Changing a minibinder against a HAD-superfamily hydrolase

The target was a HAD-superfamily subfamily IIA hydrolase-like protein from Enterobacterales.

Target sequence: MKRDKKCLACVDELPVFEGYLVDVWGVLYDGQSKTHIADDLLRKMKMHGRLALVSNTSRSSEELAVLLSDKGISETFIDGIFTSGSLCKERITRHFATNPQHTFILVGTAGECHWLTTMLDRQVSSIEACDFVIAANIIYEKDEEVERLVRKIIERGLIVYSTNPDKFVNIGGRIHKAAGYFCQKVREAGGTVYEYGKPNVDIFNIALAGIGVKKENACMLGDSLETDIFGGNSASLKTILVAGCGGLQYSEDELNEGLHDYILNLQG

Starting binder sequence: MKKITLEKKNGFFIVSNEDGSYLQLTAEQYEVIADVVGVDPNAIETTATLTPEDFEEIVEKLKDLMGEAEFDYFKYYFG

Folding the sequences together gives this model.
């Protein structure tokens, strides 16, 4: 069933909410620089309410804040920053608080989550010696080693924490397996995986609590139908799709069938 | 031009950049980078400027010392 959508002609038509949960990539930042609407969008949203950034990056919230500041995105407009990386970091920190002797292996690379370097005294190189697993970013392990690790995880009942949910990443035109791919193999084999980020409802609820706004008075604004819009709807938020600021391009059929409440269509 | 940090920490060899990207390296990979950027590979931590010329030399020397995914990661995030 298609949703009746309100088309916004420009940023000035942005609906009024007490809280705005906002995606970063494809809305405020395009991977190289601030998007052409970022300043206007931030100013307009802050005029009306409180602002939370909600991102699937493996970076901690602090690391993301540094990146955005370096790109000229003012922290003045931001009331909170919530990332998959910070949620993972917080969960691992709680794990160590109750299990101070526990060790882990790293599957993949720390990548953008430099925060893992603060835990290297707990990292071991053997799955036989570890108490839990961290899966991060790009998976370097070949399929045979992935299969071996999954078997050992199941045999030993090891918990897996993932820094982000992406299954694949495109690096320079080549597709590589990411932490989500490994975690899917673990789940399919019956293992326990903790994975953080959109479209899971938890990150939206945490962000709302962090800025002190009820979901009835808030929206999720993003460029992804599969994470921002689907996740925002699952969290009972009004949803605003921004199309044409990042690398994603949507066909007219995709835009018509999307379940967003509002659209700012900058594609053309 | 980017700044990189080379670090030996808790038995690991690490290269990182200002954007928070980082790799755990073999000793051989670490020494290649340290040699090209002109720093002591035995230092516990040092920072260097990664010039385009140094980057191209490192890429050439690492392509046979890294797996494809690690190599692509290095090129993309440190390039």
């Amino acid at each position: 069933m298609k949703r009746d959508k309100k088309c916004l002609a420009c940023v000035d038509e942005l609906p009024v909410f007490e809280g705005y949960l906002v995606d970063v990539w494809g809305v405020l930042y395009d991977g190289q620089s601030k998007t052409h609407i970022a300043d206007d969008l931030l100013r307009k949203m802050k005029m009306h309410g409180r602002l939370a950034l909600v991102s699937n990056t493996s970076r901690s919230s602090e690391e993301l804040a540094v990146l955005l500041s370096d790109k000229g995105i003012s922290e003045t407009f931001i009331d909170g920053i919530f990332t998959s990386g910070s949620l993972c970091k917080e969960r691992i920190t709680r794990h160590f608080a109750t299990n101070p002797q526990h060790t882990f292996i790293l599957v993949g690379t720390a990548g953008e989550c430099h925060w893992l370097t603060t835990m290297l005294d707990r990292q071991v190189s053997s799955i036989e010696a570890c108490d839990f697993v961290i899966a991060a970013n790009i998976i370097y392990e070949k399929d045979e080693e992935v299969e071996r690790l999954v078997r050992k995880i199941i045999e030993r009942g090891l918990i897996v924490y993932s820094t982000n949910p992406d299954k694949f990443v495109n690096i320079g035109g080549r597709i590589h397996k990411a932490a989500g791919y490994f975690c899917q193999k673990v789940r399919e084999a019956g293992g326990t995986v903790y994975e953080y980020g959109k479209p899971n409802v938890d990150i939206f609820n945490i962000a709302l609590a962090g800025i002190g706004v009820k979901k009835e008075n808030a929206c999720m604004l993003g460029d992804s139908l599969e994470t921002d819009i689907f996740g925002g709807n699952s969290a009972s938020l009004k949803t605003i799709l921004v199309a044409g600021c990042g690398g994603l391009q949507y066909s007219e059929d995709e835009l018509n069938e999307g379940l967003h409440d509002y659209i700012l269509n900058l594609q053309g | 031009m980017k700044k990189i940090t080379l670090e030996k920490k808790n038995g690991f060899f690490i290269v990182s950049n200002e954007d928070g990207s980082y790799l755990q390296l073999t000793a051989e990979q670490y020494e290649v980078i340290a040699d090209v950027v002109g720093v002591d590979p035995n230092a516990i931590e040092t920072t260097a400027t990664l010039t385009p010329e140094d980057f191209e030399e490192i890429v050439e020397k690492l392509k046979d010392l890294m797996g494809e995914a690690e190599f692509d990661y290095f090129k993309y995030y440190f390039g």

All structures here were modeled, and every effect on binding is a prediction drawn from them rather than a measurement.

The first design, Asn10Thr+Tyr22Ile, ranked lower than the starting binder, which remained the baseline. In a binder loop, Asn10 had rested against the target's Leu120 and Asp121; threonine made no lasting contact, and neighboring Lys9 also lost its hold. On the binder's third strand, Ile22 kept the backbone hydrogen bond to target Gly111 and the contacts with His114 and Thr117, but no longer reached Ala110. Either change could have been responsible.

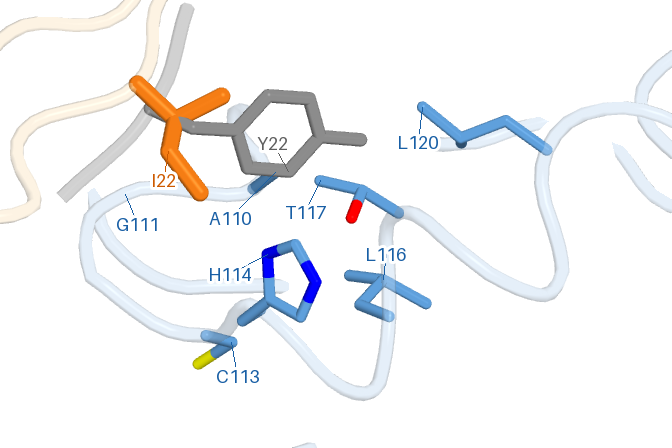
Tyr22Ile beside target Ala110, Gly111, His114 and Thr117, with the old side chain in gray, the new one in orange and target residues in blue. Each close-up shows one of several predicted models, with close polar atoms joined by dashes; only those that persist from model to model count as bonds in the text.

Leu23Asn left the ranking about where it was. This third-strand leucine had only grazed target Thr109, whereas asparagine hydrogen-bonded to target Gln123. Meanwhile binder Tyr22 traded its contacts with target Ala110 and His114 for Tyr140, and the backbone bond to Gly111 passed to binder Ser21. Gains and losses may have canceled, and the baseline stood.

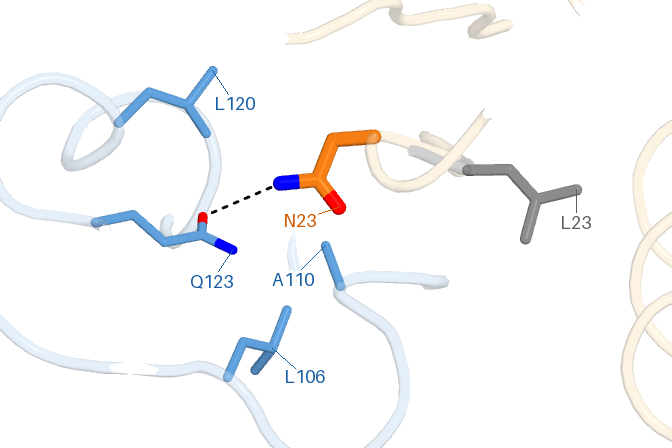
Leu23Asn near target Leu106, Ala110, Leu120 and Gln123, with the old binder overlaid on the new pose.

With Lys9Leu, on the binder's first strand, the ranking was again essentially unchanged. Lysine had hydrogen-bonded to the backbone of target Thr117 and lain against Leu120. Leucine kept only the Leu120 contact, which suggested that the hydrogen bond was dispensable when a nonpolar contact remained. The change was not kept.

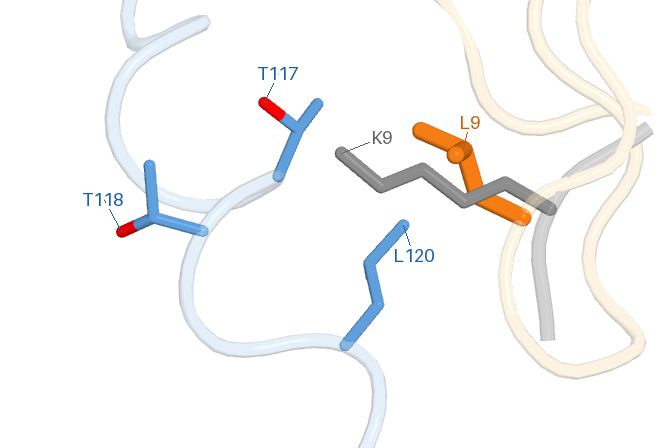
Lys9Leu beside target Thr117, Thr118 and Leu120.

Tyr22Asn+Gln24His ranked far lower. In the baseline, these third-strand residues had covered target Ala110, His114 and Thr117 and supplied hydrogen bonds to Gly111 and Gln123. The new binder could not be placed reliably on the target, so its contacts could not be read. Losing a broad aromatic surface was one plausible cause, but the histidine may also have contributed.

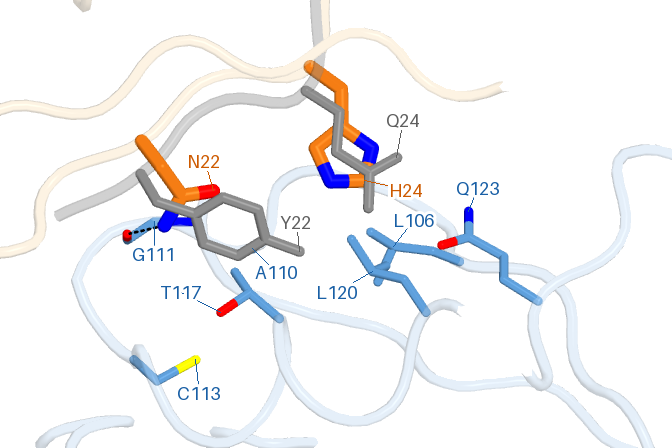
Tyr22Asn+Gln24His with target Ala110, Gly111, Thr117 and Gln123.

Ser21Asn ranked higher and became the baseline. Serine, on the third strand, had lain at the fringe of target Gly111 and Glu112, and asparagine added only a glancing approach to Arg59. The clearer gains were nearby: binder Asp19 met target Leu67 and formed a salt bridge with Lys71, while binder Tyr22 settled against Gly111. The longer polar side chain may have helped indirectly, by adjusting how the strand and preceding loop sat.

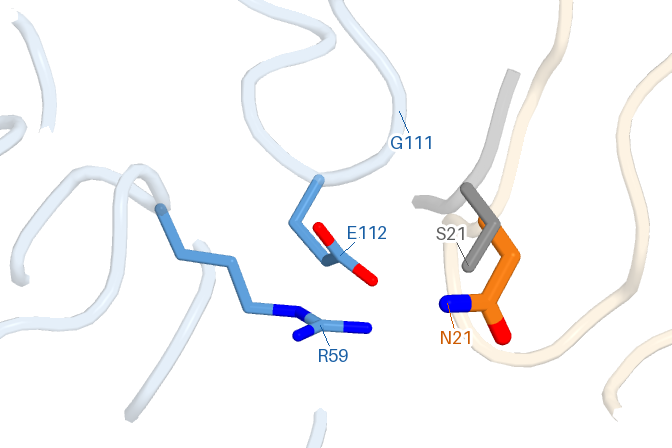
Ser21Asn near target Arg59, Gly111 and Glu112.

Lys9Trp+Tyr73Val fell far lower than this new baseline. Trp9 lay against target Leu120 and Asp121 but lost the bond to Thr117. On the binder's third helix, Tyr73 had touched target Gly111 and Ile138 and hydrogen-bonded to the Gly111 backbone; valine, short and without a hydroxyl, touched Ile138 and Tyr140 instead. Binder Asp19 also lost its salt bridge. Since leucine had been tolerated at position 9, suspicion fell on Tyr73Val, although the bulk of tryptophan could not be excluded.

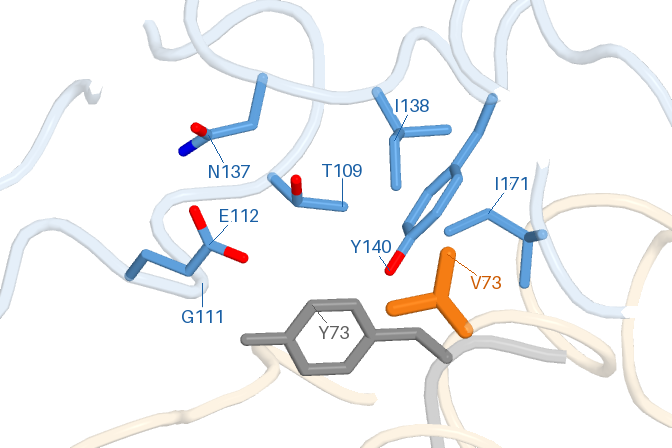
Tyr73Val among target Gly111, Glu112, Ile138 and Tyr140.

Tyr22Phe+Gln24Pro also ranked far lower, and yielded no dependable model of the complex. Phenylalanine preserved the ring that had spread over the target between Ala110 and Thr117, removing only its hydroxyl. Proline removed the amide that had bonded to target Gln123, and it generally fits poorly in strands because it restricts the backbone and lacks an amide hydrogen. It was the likelier cause on chemical grounds, but the changes were not separated.

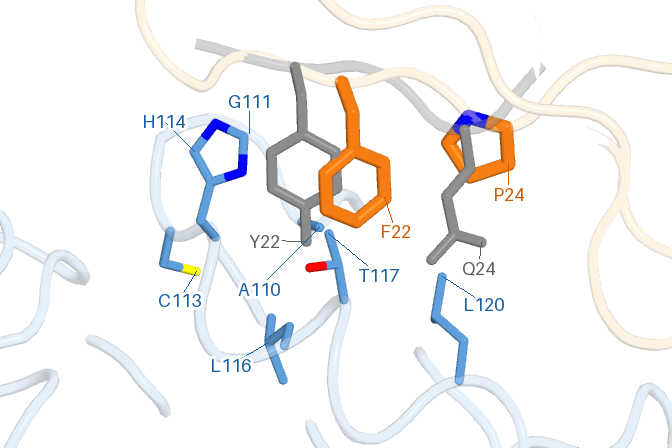
Tyr22Phe+Gln24Pro with target Ala110, Gly111, His114 and Thr117.

Phe12Tyr+Glu68Met ranked level with the baseline and was set aside. On the binder's second strand, Tyr12 retained the ring contacts with target Leu120 and Gln123 and added a hydrogen bond to the Gln123 backbone. On the third helix, Met68 still lay against target Arg174 but could not form glutamate's salt bridge. Binder Asn21 also gained a bond to target Glu112. The effects may have offset one another, or each may have been small.

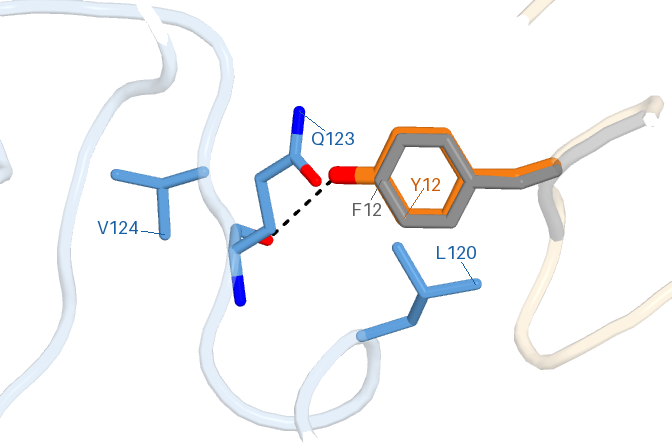
Phe12Tyr beside target Leu120, Gln123 and Val124.

Asp72Gln dropped the design far lower in the ranking. From the third helix, aspartate had made a salt bridge with target Arg174 and a hydrogen bond with His176. The longer, neutral glutamine touched both but made neither bond, and binder Glu68 lost its packing against Arg174. Because this change came alone, it gave good grounds to infer that a short, negatively charged side chain suited this basic patch.

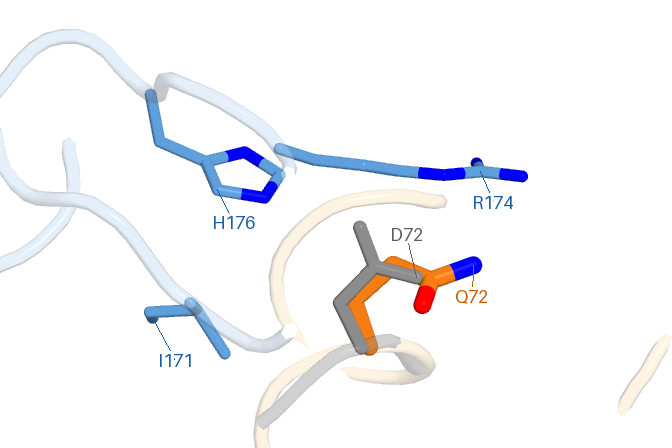
Asp72Gln facing target Ile171, Arg174 and His176.

The design carrying Gln24Ser ranked lower. Serine was apparently too short to reach from the third strand to target Gln123, and it kept no consistent target contact. A new contact between binder Lys9 and target Thr117 did not compensate. Gln24 therefore mattered in its own right, and its loss may have contributed to both earlier paired changes at positions 22 and 24.

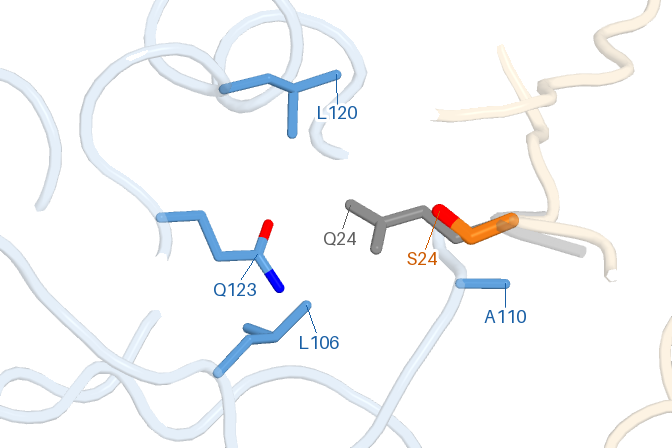
Gln24Ser near target Leu106, Ala110, Leu120 and Gln123.

A lower rank also followed Tyr77Asp, on the third helix. Tyrosine had only brushed target Glu112 in the baseline, and aspartate only brushed Ile171, so direct contacts explained little. Elsewhere, binder Asp72 gained a contact with target Ile171, but binder Asp19 lost its interactions with Arg59, Leu67 and Lys71. An added negative charge in the neighborhood of Glu112 may have unsettled the pose.

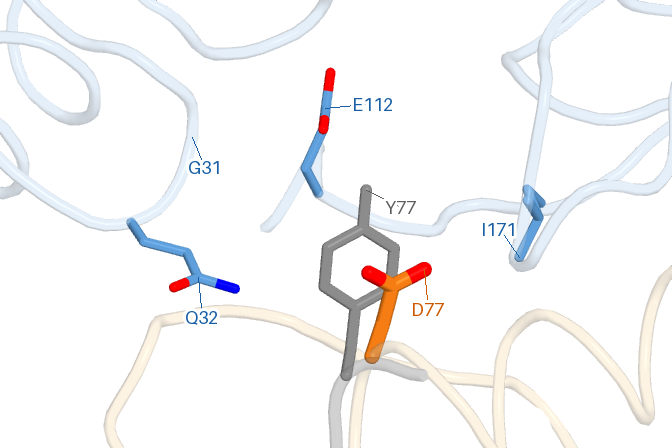
Tyr77Asp near target Gln32, Glu112 and Ile171.

Glu70Leu+Tyr77Met, both on the third helix, ranked about the same as the baseline and was not adopted. Leu70 lay against target Tyr140 as glutamate had, and Met77 reached Gly111. Binder Tyr73 gained contacts with target Thr109 and Ile171, while binder Asp19 lost those with Leu67 and Lys71. In this pairing, position 77 did not need a ring, nor position 70 a charge, and the Lys71 salt bridge appeared replaceable.

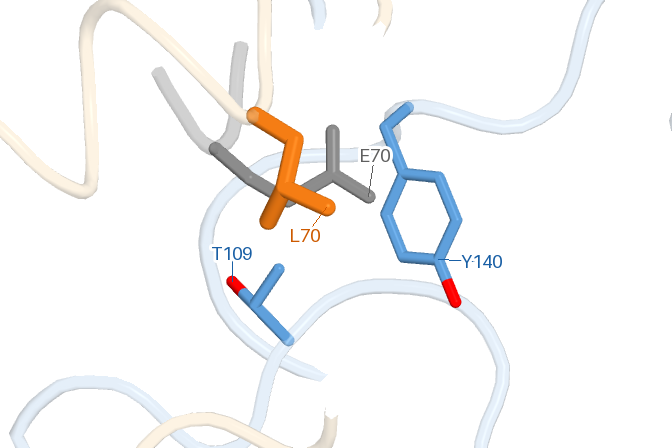
Glu70Leu beside target Thr109 and Tyr140.

Ile14Leu+Ser16Thr, on the second strand, ranked higher and was carried forward as the baseline. Isoleucine had contacted target Leu120, whereas leucine contacted Thr117. Serine had made no regular contact, and threonine just reached target His114. These modest shifts may have improved the fit against the target helix, and threonine's preference for strands may have steadied the binder. Neither change could be credited alone.

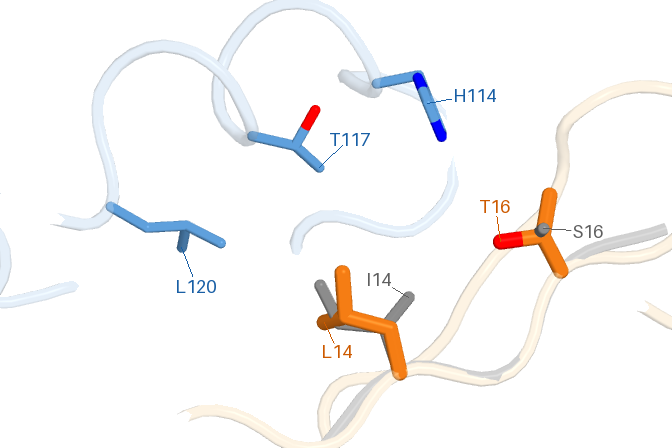
Ile14Leu+Ser16Thr alongside target His114, Thr117 and Leu120.

Leu14Gln+Tyr22Gln ranked far lower. Gln14 only skimmed target Thr117 and Leu120. Gln22 kept the backbone bond to target Gly111, touched Ala110 and added hydrogen bonds to Thr109 and Thr117, but gave up tyrosine's packing against Gly111, Cys113, His114 and Thr117. Binder Lys9 lost its bond to Thr117 as well. The new polar bonds apparently could not make up for the lost nonpolar coverage.

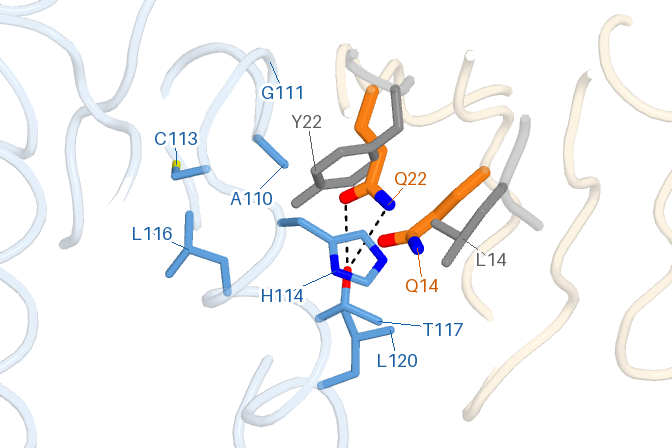
Leu14Gln+Tyr22Gln with target Ala110, Gly111, Cys113, His114 and Thr117.

Gly20Leu+Gly67Pro ranked higher and replaced the baseline. On the third strand, Gly20 had hardly met target Gly111 and His114, whereas leucine lay against His114. In the loop before the third helix, Gly67 had made no stable contact, whereas proline rested on target Tyr140. Binder Glu70 also reached target Thr109. Both changes added nonpolar surface and may have stiffened the backbone, though their contributions were not isolated.

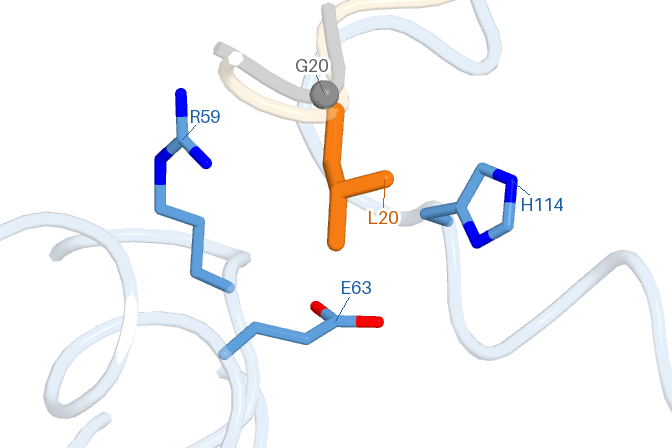
Gly20Leu near target Arg59, Glu63 and His114.

The best design overall thus carried Ile14Leu+Ser16Thr+Gly20Leu+Ser21Asn+Gly67Pro. It ranked far higher than the starting binder, and its interface was predicted with confidence.

Final binder sequence: MKKITLEKKNGFFLVTNEDLNYLQLTAEQYEVIADVVGVDPNAIETTATLTPEDFEEIVEKLKDLMPEAEFDYFKYYFG

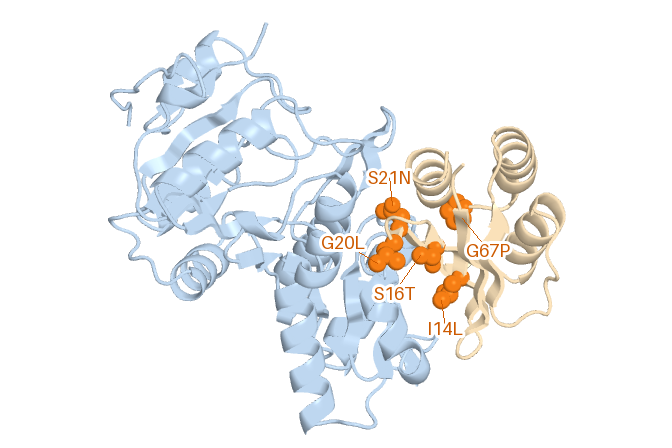
The whole final complex, with the target in pale blue, the binder in pale orange and side chains that differ from the start as orange spheres.

The predictions favored a binder that gripped this target with both its sheet and its third helix. On the sheet, Tyr22 covered target Ala110, Cys113, His114 and Thr117 while pairing its backbone with Gly111; every design replacing it ranked lower, though always with a second change. Gln24 supplied a polar group long enough to reach target Gln123, and Asn21 bonded to Glu112 in the final model. Around them, the favored design had leucines at 14 and 20, threonine at 16, a ring at 12 against target Leu120, and Asn10 and Asp19 making loop contacts.

On the helix, the clearest predicted need was for Asp72, whose carboxylate engaged target Arg174 and His176. Tyr73 reached the target backbone at Gly111 and Glu112 and packed against Ile138, while Pro67, just before the helix, lay on Tyr140. Binder positions 9, 23, 68, 70 and 77 accepted some substitutions without gain. The predictions argued against neutralizing Asp72, shortening Gln24 or placing an acid at 77. Less directly, they discouraged proline in the third strand, a small residue at 73, and trading the packing at 14 and 22 for polar side chains.